Mutating a minibinder against holo-[acyl-carrier-protein] synthase

The target was holo-[acyl-carrier-protein] synthase from Bacillales.

Target sequence: MIYGIGIDIQEITQFEEILHRQQDRFLRRIFTDQELSYCSRYNSPAQHLAARWAVKEAFLKAAGTGLRGGYRLADLEVSNLPSGKPELILHGQVREDMERAGVNVYISLSHSGDYAAGQVVLWTTVSVSCPCTG

Starting binder: RLAYLRRIFAEGYLPGQQLLDAIADDDGDYEPVIVLIARNLAKDYDLDPDDLLAEAREYVRERRRARR

Folding the sequences together gives this model.
């Protein structure tokens, strides 16, 4: 059953400015080295970073913490399967919490024009009362 | 004035606070990250983005002064 749902929309130009101003210290607080390496392979990395930011924000909304919580953004890692399909890999405390709750994570992301979007669905096989609230 | 940020952070929004605190621990210019945080908070709380940006800038400035 659905444990939570989240969506976020992010302007790509905000990440163009972060990259232009060389804010690397804060990119590493938001993204893993693997995420940064993957996105840097593109001619326009900003849209790919914005989409990953949107996925991380969507996860926080879906988990019921909303904009509240102690989870680290770099513990929410977007990785691509060999097929190109994105998935979310959890690390640290957020991984332990989701495993304890029996929650599986499904994501989608896209970018078009000036915007990137991320969507997260949290699913549990445990019979619990729903819906989740933020 | 920090009315919106104080309320938001008291409700436990830690990722944005963690980023602003990290900026305040350094004397560098991180304006694009401050803008990112402020615009996301304004969007999520349905608040004026210019007000949130002004508060986020002041939040960093106050914390930098407090550390001296």
């Amino acid at each position: 059953m659905i444990y939570g749902i989240g969506i976020d929309i992010q302007e790509i130009t905000q990440f163009e400015e972060i990259l232009h101003r060389q804010q690397d210290r804060f990119l590493r607080r938001i993204f893993t080295d693997q995420e940064l390496s993957y996105c840097s392979r593109y001619n326009s990395p900003a849209q790919h970073l914005a989409a990953r930011w949107a996925v991380k924000e969507a996860f926080l909304k879906a988990a019921g913490t909303g904009l509240r919580g102690g989870y680290r953004l770099a513990d929410l890692e977007v990785s691509n399967l060999p097929s190109g399909k994105p998935e979310l890999i959890l690390h640290g405390q957020v991984r332990e919490d989701m495993e304890r709750a029996g929650v599986n994570v499904y994501i989608s992301l896209s970018h078009s024009g000036d915007y990137a979007a991320g969507q997260v669905v949290l699913w549990t096989t445990v019979s619990v009362s729903c819906p989740c609230t933020g | 004035r920090l009315a919106y940020l104080r309320r938001i952070f008291a409700e436990g929004y830690l990722p944005g606070q963690q980023l602003l605190d990290a900026i305040a621990d350094d004397d560098g210019d991180y304006e694009p990250v401050i803008v990112l945080i402020a615009r996301n908070l304004a969007k999520d709380y349905d608040l004026d983005p210019d007000d949130l940006l002004a508060e986020a800038r002041e939040y960093v400035r106050e914390r930098r002064r407090a550390r001296r």

All structures and binding effects here are computed estimates that only experiments could confirm.

Candidate 1 combined Y30M and V33S. Binder Y30, in a loop, had packed on target F26, and V33, in helix 3, on target Q23 and F26. The predicted outcome was a large loss of binding, so the starting design remained the current lead. No reliable binding mode emerged. Both mutations altered side chains covering F26, which may explain the loss, but their effects could not be separated.

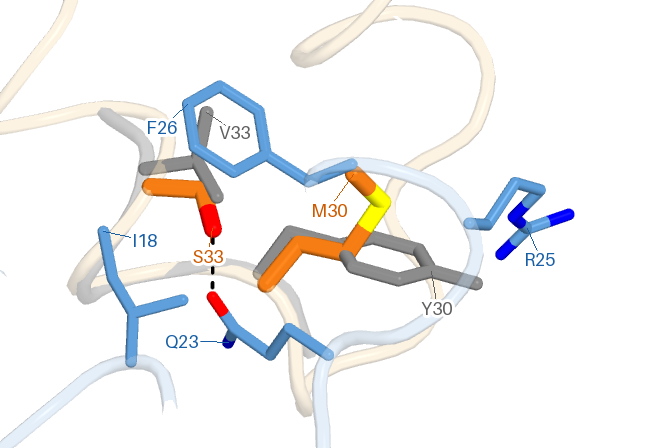
Y30M and V33S near target I18, Q23, R25 and F26, with old side chains in gray, new ones in orange and target residues in blue. In every panel, a dashed line is a polar contact in that particular model; the text counts only contacts that most of the models share.

Candidate 2 paired G12L with V33S. Binder loop residue G12 had only grazed target L67 and R68, while V33 lay against target Q23 and F26. The variant was predicted to perform far worse than the current lead and was dropped. Again the model could not place the binder with confidence. Polar serine may cover F26 poorly, although the leucine could also have been responsible.

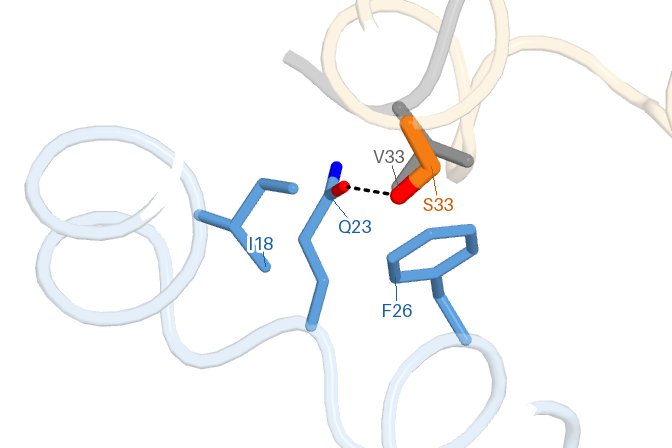
V33S with target I18, Q23 and F26.

Candidate 3 carried P32A and R65E. Binder P32, early in helix 3, had packed on target E17, I18, R21 and Q23; R65, in helix 4, had no stable target contact. Predicted binding rose, and this became the current lead. A32 kept the E17 and I18 contacts and formed a backbone hydrogen bond to Q23, while binder V33 traded Q23 for I18. E65 stayed off the interface. Unlike proline, alanine has a backbone NH to donate, which may have helped, but neither mutation was tested alone.

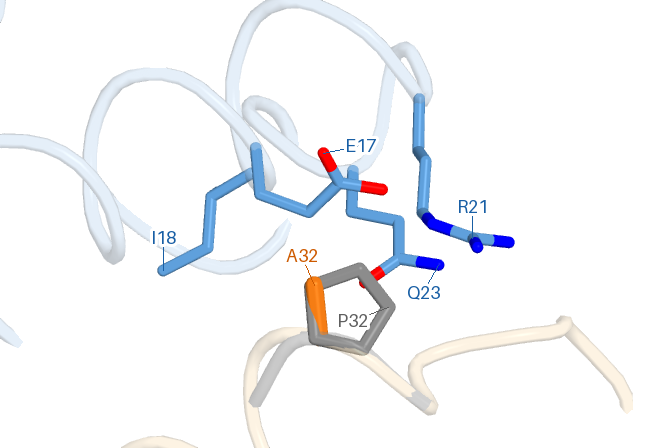
P32A with target E17, I18, R21 and Q23.

Candidate 4 applied Y30M and V33S to the new lead, where binder Y30 touched target Q23 and F26, and V33 touched target I18 and F26. The model estimated that the pair diminished binding, and it was not kept. M30 retained both contacts. S33 hydrogen-bonded to Q23 and still met F26, but lost I18. The new polar bonds apparently did not make up for reduced hydrophobic packing.

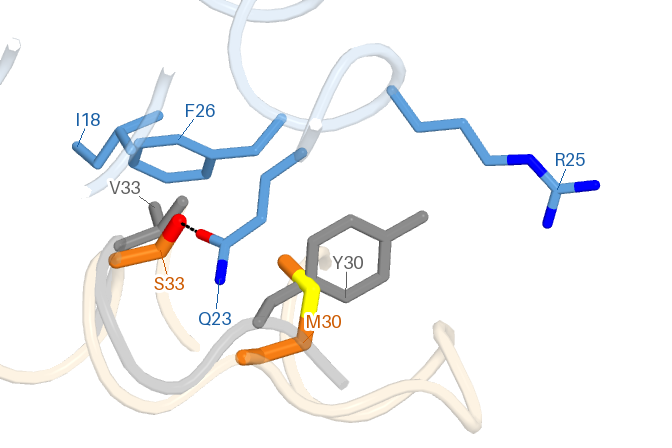
V33S and Y30M with target I18, Q23, R25 and F26.

Candidate 5 was P15T, in helix 2, where the binder's proline had rested on target L60 and L73. The computed call was much weaker binding than the current lead, which stayed. T15 kept L73 and hydrogen-bonded to the backbone of target Y71, but lost L60. The nonpolar proline ring probably suited this leucine patch better and may also have steadied the start of the helix.

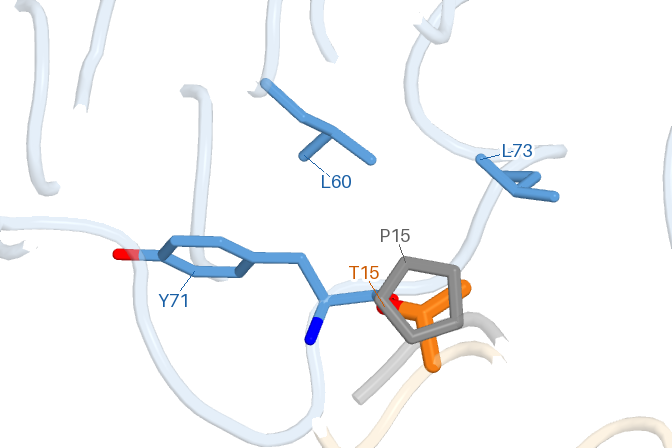
P15T with target L60, Y71 and L73.

Candidate 6 combined A22L and E31F. Binder A22, in helix 2, had packed on target F26 and R29, while E31, in helix 3, only brushed target Q23. The predicted result was a large loss of binding, and both were discarded. L22 gained a backbone hydrogen bond to R29 but left F26, and F31 found no lasting partner. Binder N40 also lost its contacts with target W53. Leucine may have been too bulky here, though F31 could have contributed.

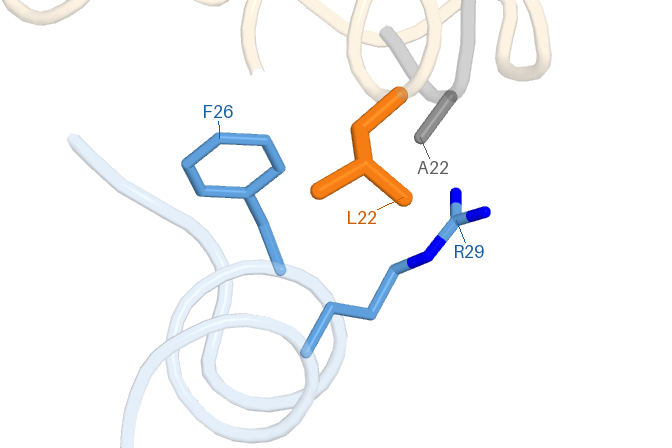
A22L with target F26 and R29.

Candidate 7 was N40T, in helix 3. The binder's asparagine had hydrogen-bonded to target Q10 and W53 and packed on W53. This variant was predicted to outperform the current lead and replaced it. T40 gave up Q10, kept both interactions with W53 and added packing on target E57. Threonine offers a hydroxyl and a methyl group in a small space, which plausibly suited a site needing both hydrogen bonding and close packing.

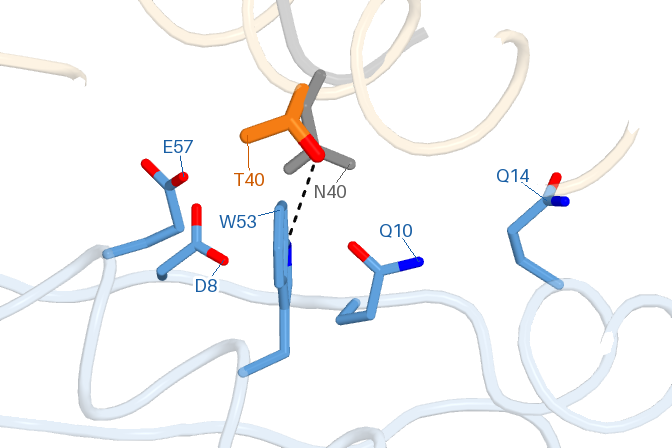
N40T with target D8, Q10, Q14, W53 and E57.

Candidate 8 was G12L alone, at a binder loop position that now had no stable target contact. Predicted binding dropped sharply, so the lead was retained. L12 made no steady contact either, but binder Y13 moved from target L60 to E57, and binder T40 lost its hydrogen bond to target W53. Glycine allows backbone angles that leucine disfavors, so the mutation may have reshaped the loop.

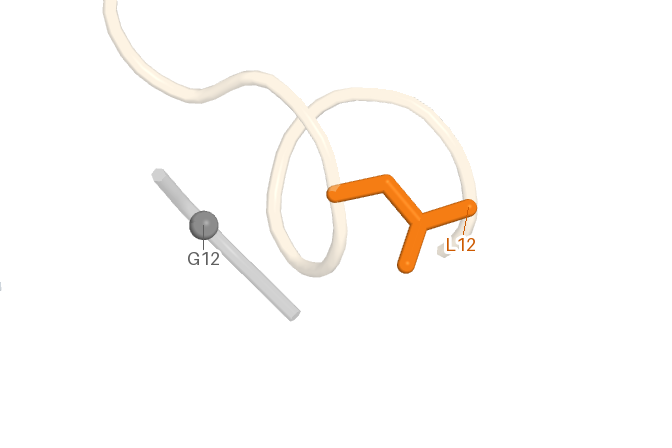
G12L, with the old binder laid onto the new pose and no target residue close enough to draw.

Candidate 9 joined G12L with L14P in the same loop. Binder G12 had no regular partner, and L14 lightly touched target E57 and L60. The model estimated greatly diminished binding, and the pair was dropped. P14 only grazed target G70. The changes at binder Y13 and T40 recurred, and binder L36 lost target I18. G12L alone had already been very costly, so the proline's own effect was unclear.

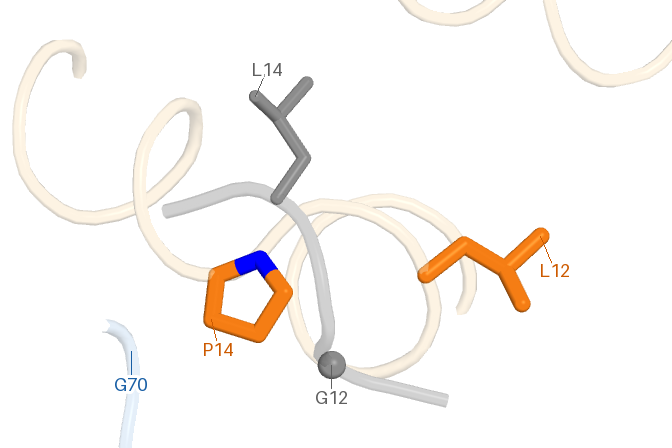
L14P and G12L near target G70, with the old binder laid onto the new pose.

Candidate 10 was D29E. This binder loop residue had made a backbone hydrogen bond to target Q23. Binding was predicted to weaken relative to the current lead, so aspartate stayed. E29 kept the bond, while binder Y13 lost target L60. The contacts offered no clear explanation.

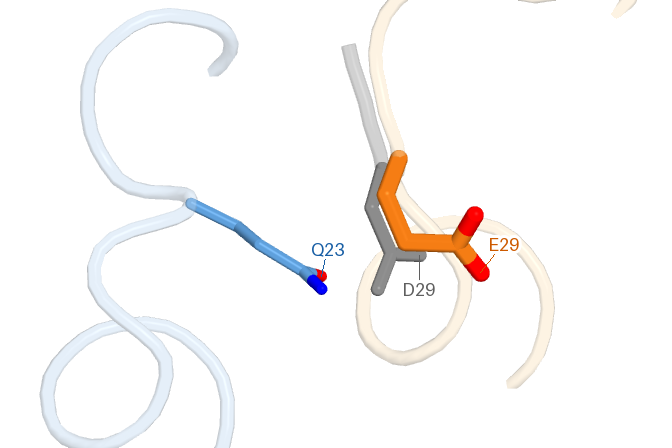
D29E with target Q23.

Candidate 11 combined G16H and D44N. Binder G16, in helix 2, had no stable contact. D44, in helix 3, formed a salt bridge with target K61 but sat near the like charges of target D8 and E57. The predicted outcome was a gain in binding, making this the current lead. H16 packed on E57 and hydrogen-bonded to it, and N44 hydrogen-bonded to E57 and K61. Binder P15 and Q18 picked up target Y71, although binder Y13 lost target L60. Removing charge repulsion and giving E57 new partners were both plausible reasons, but neither mutation was isolated.

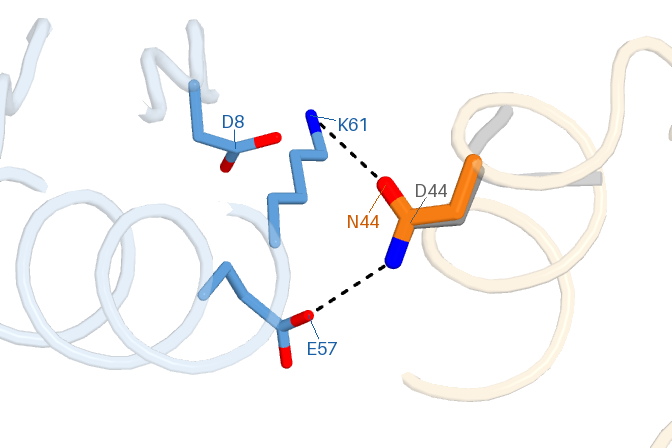
D44N with target D8, E57 and K61.

Candidate 12 was L36K, in helix 3, where the binder's leucine had packed on target Q14, F15, I18 and W53. The variant performed worse than the current lead in the prediction and was set aside. K36 kept all four contacts and added hydrogen bonds to target Q10 and Q14, but binder P15 lost target Y71 and binder A22 lost target F26. Placing a charge in this largely hydrophobic pocket probably cost more than the bonds returned.

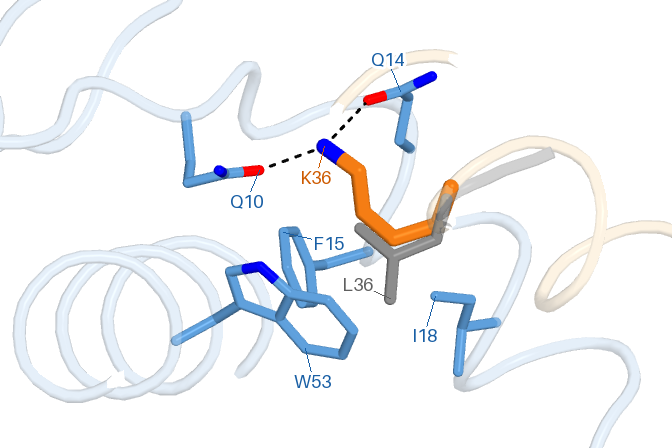
L36K with target Q10, Q14, F15, I18 and W53.

Candidate 13 paired A22G with R39Y. Binder A22 had packed on target F26 and R29, while R39, in helix 3, formed a salt bridge with target E11 and a hydrogen bond to target Q14. Modelled binding fell steeply, and neither was kept. The binder shifted on the target, and neither new residue held a contact. Glycine lacks alanine's methyl group and tyrosine lacks arginine's charge, so either could have loosened an anchor.

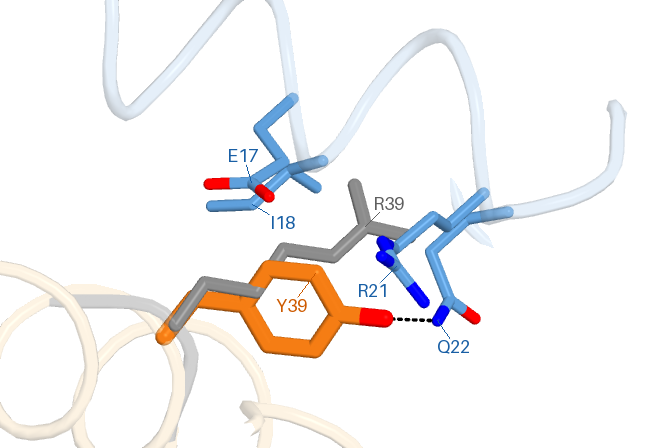
R39Y near target E17, I18, R21 and Q22, with the old binder laid onto the new pose.

Candidate 14 combined Y30M and R39Y. Binder Y30 had lain against target Q23 and F26, and R39 had engaged target E11 and Q14. The model estimated a severe loss of binding, leaving the lead in place. It found no trustworthy pose. Together with candidate 13, this suggested that the E11 salt bridge mattered, although R39Y was never tested alone.

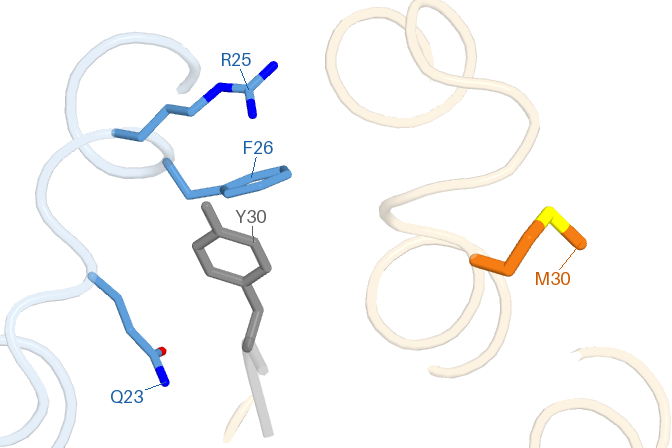
Y30M near target Q23, R25 and F26, with the variant laid onto the earlier design's pose.

Candidate 15 carried L14M and H16F. Binder L14 had packed on target R68, and H16 had both touched and hydrogen-bonded to target E57. The predicted call was much weaker binding than the current lead, and the pair was rejected. M14 lay against target G69 instead. F16 packed on target W53 and E57 but cannot hydrogen-bond through its ring, and binder Q18 lost its bond to target Y71. Those lost bonds may explain the drop, though either mutation could have contributed.

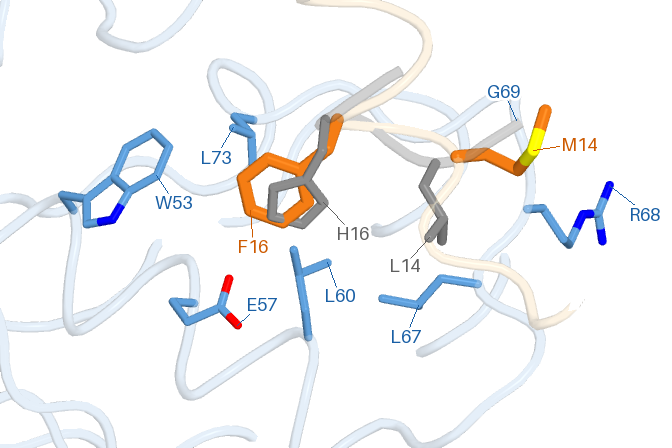
H16F and L14M with target W53, E57, L60, L67, R68, G69 and L73.

Candidate 16 was E31N, where the binder's glutamate had only skimmed target R21 and Q23. The predicted outcome was no real change in binding, so it was not adopted. N31 still grazed Q23, and binder Y30 gained a hydrogen bond to target R25. Position 31 probably lay too far toward the rim for this change to matter.

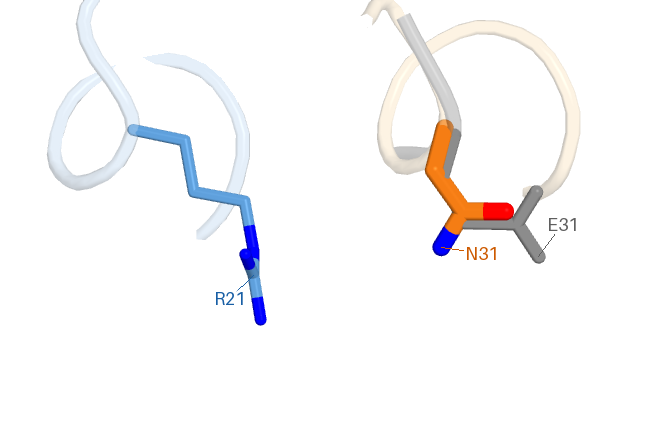
E31N with target R21.

The best design overall was candidate 11, carrying G16H, P32A, N40T, D44N and R65E. It had a confidently modelled interface and was predicted to bind far better than the starting design.

Final binder: RLAYLRRIFAEGYLPHQQLLDAIADDDGDYEAVIVLIARTLAKNYDLDPDDLLAEAREYVRERREARR

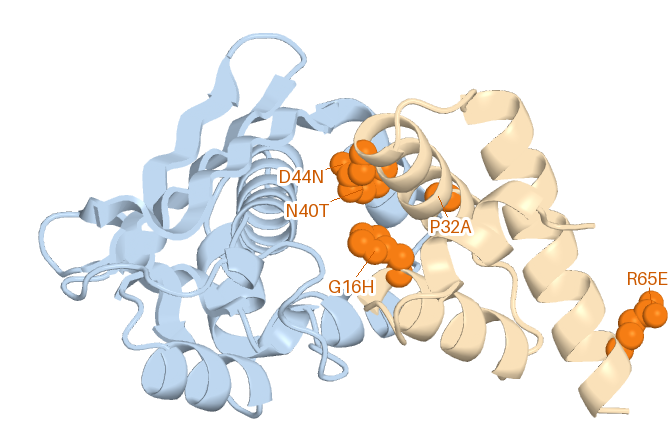
The final complex, with the target in pale blue, the binder in pale orange and side chains that differ from the start as orange spheres.

For this target, the predictions favored a hydrophobic center. Binder L19 and L36 packed on target W53, binder A22, I23, Y30 and V33 covered target F26, and binder P15 sat on target L60 and L73. Small side chains appeared to suit binder positions 22, 32 and 40, with threonine at 40 also bonding to target W53. Around that center, the favored design put hydrogen-bond donors, H16 and N44, beside target E57, and paired binder R39, K43 and D26 with target E11, D8 and R25, respectively.

The predictions argued against threonine at binder position 15, lysine at 36, leucine in place of G12 and glutamate in place of D29. With less certainty, because these came with other mutations, they also disfavored serine at 33, a negative charge at 44 and losing the arginine at 39. Extra hydrogen bonds did not appear to pay when they came at the expense of a hydrophobic side chain.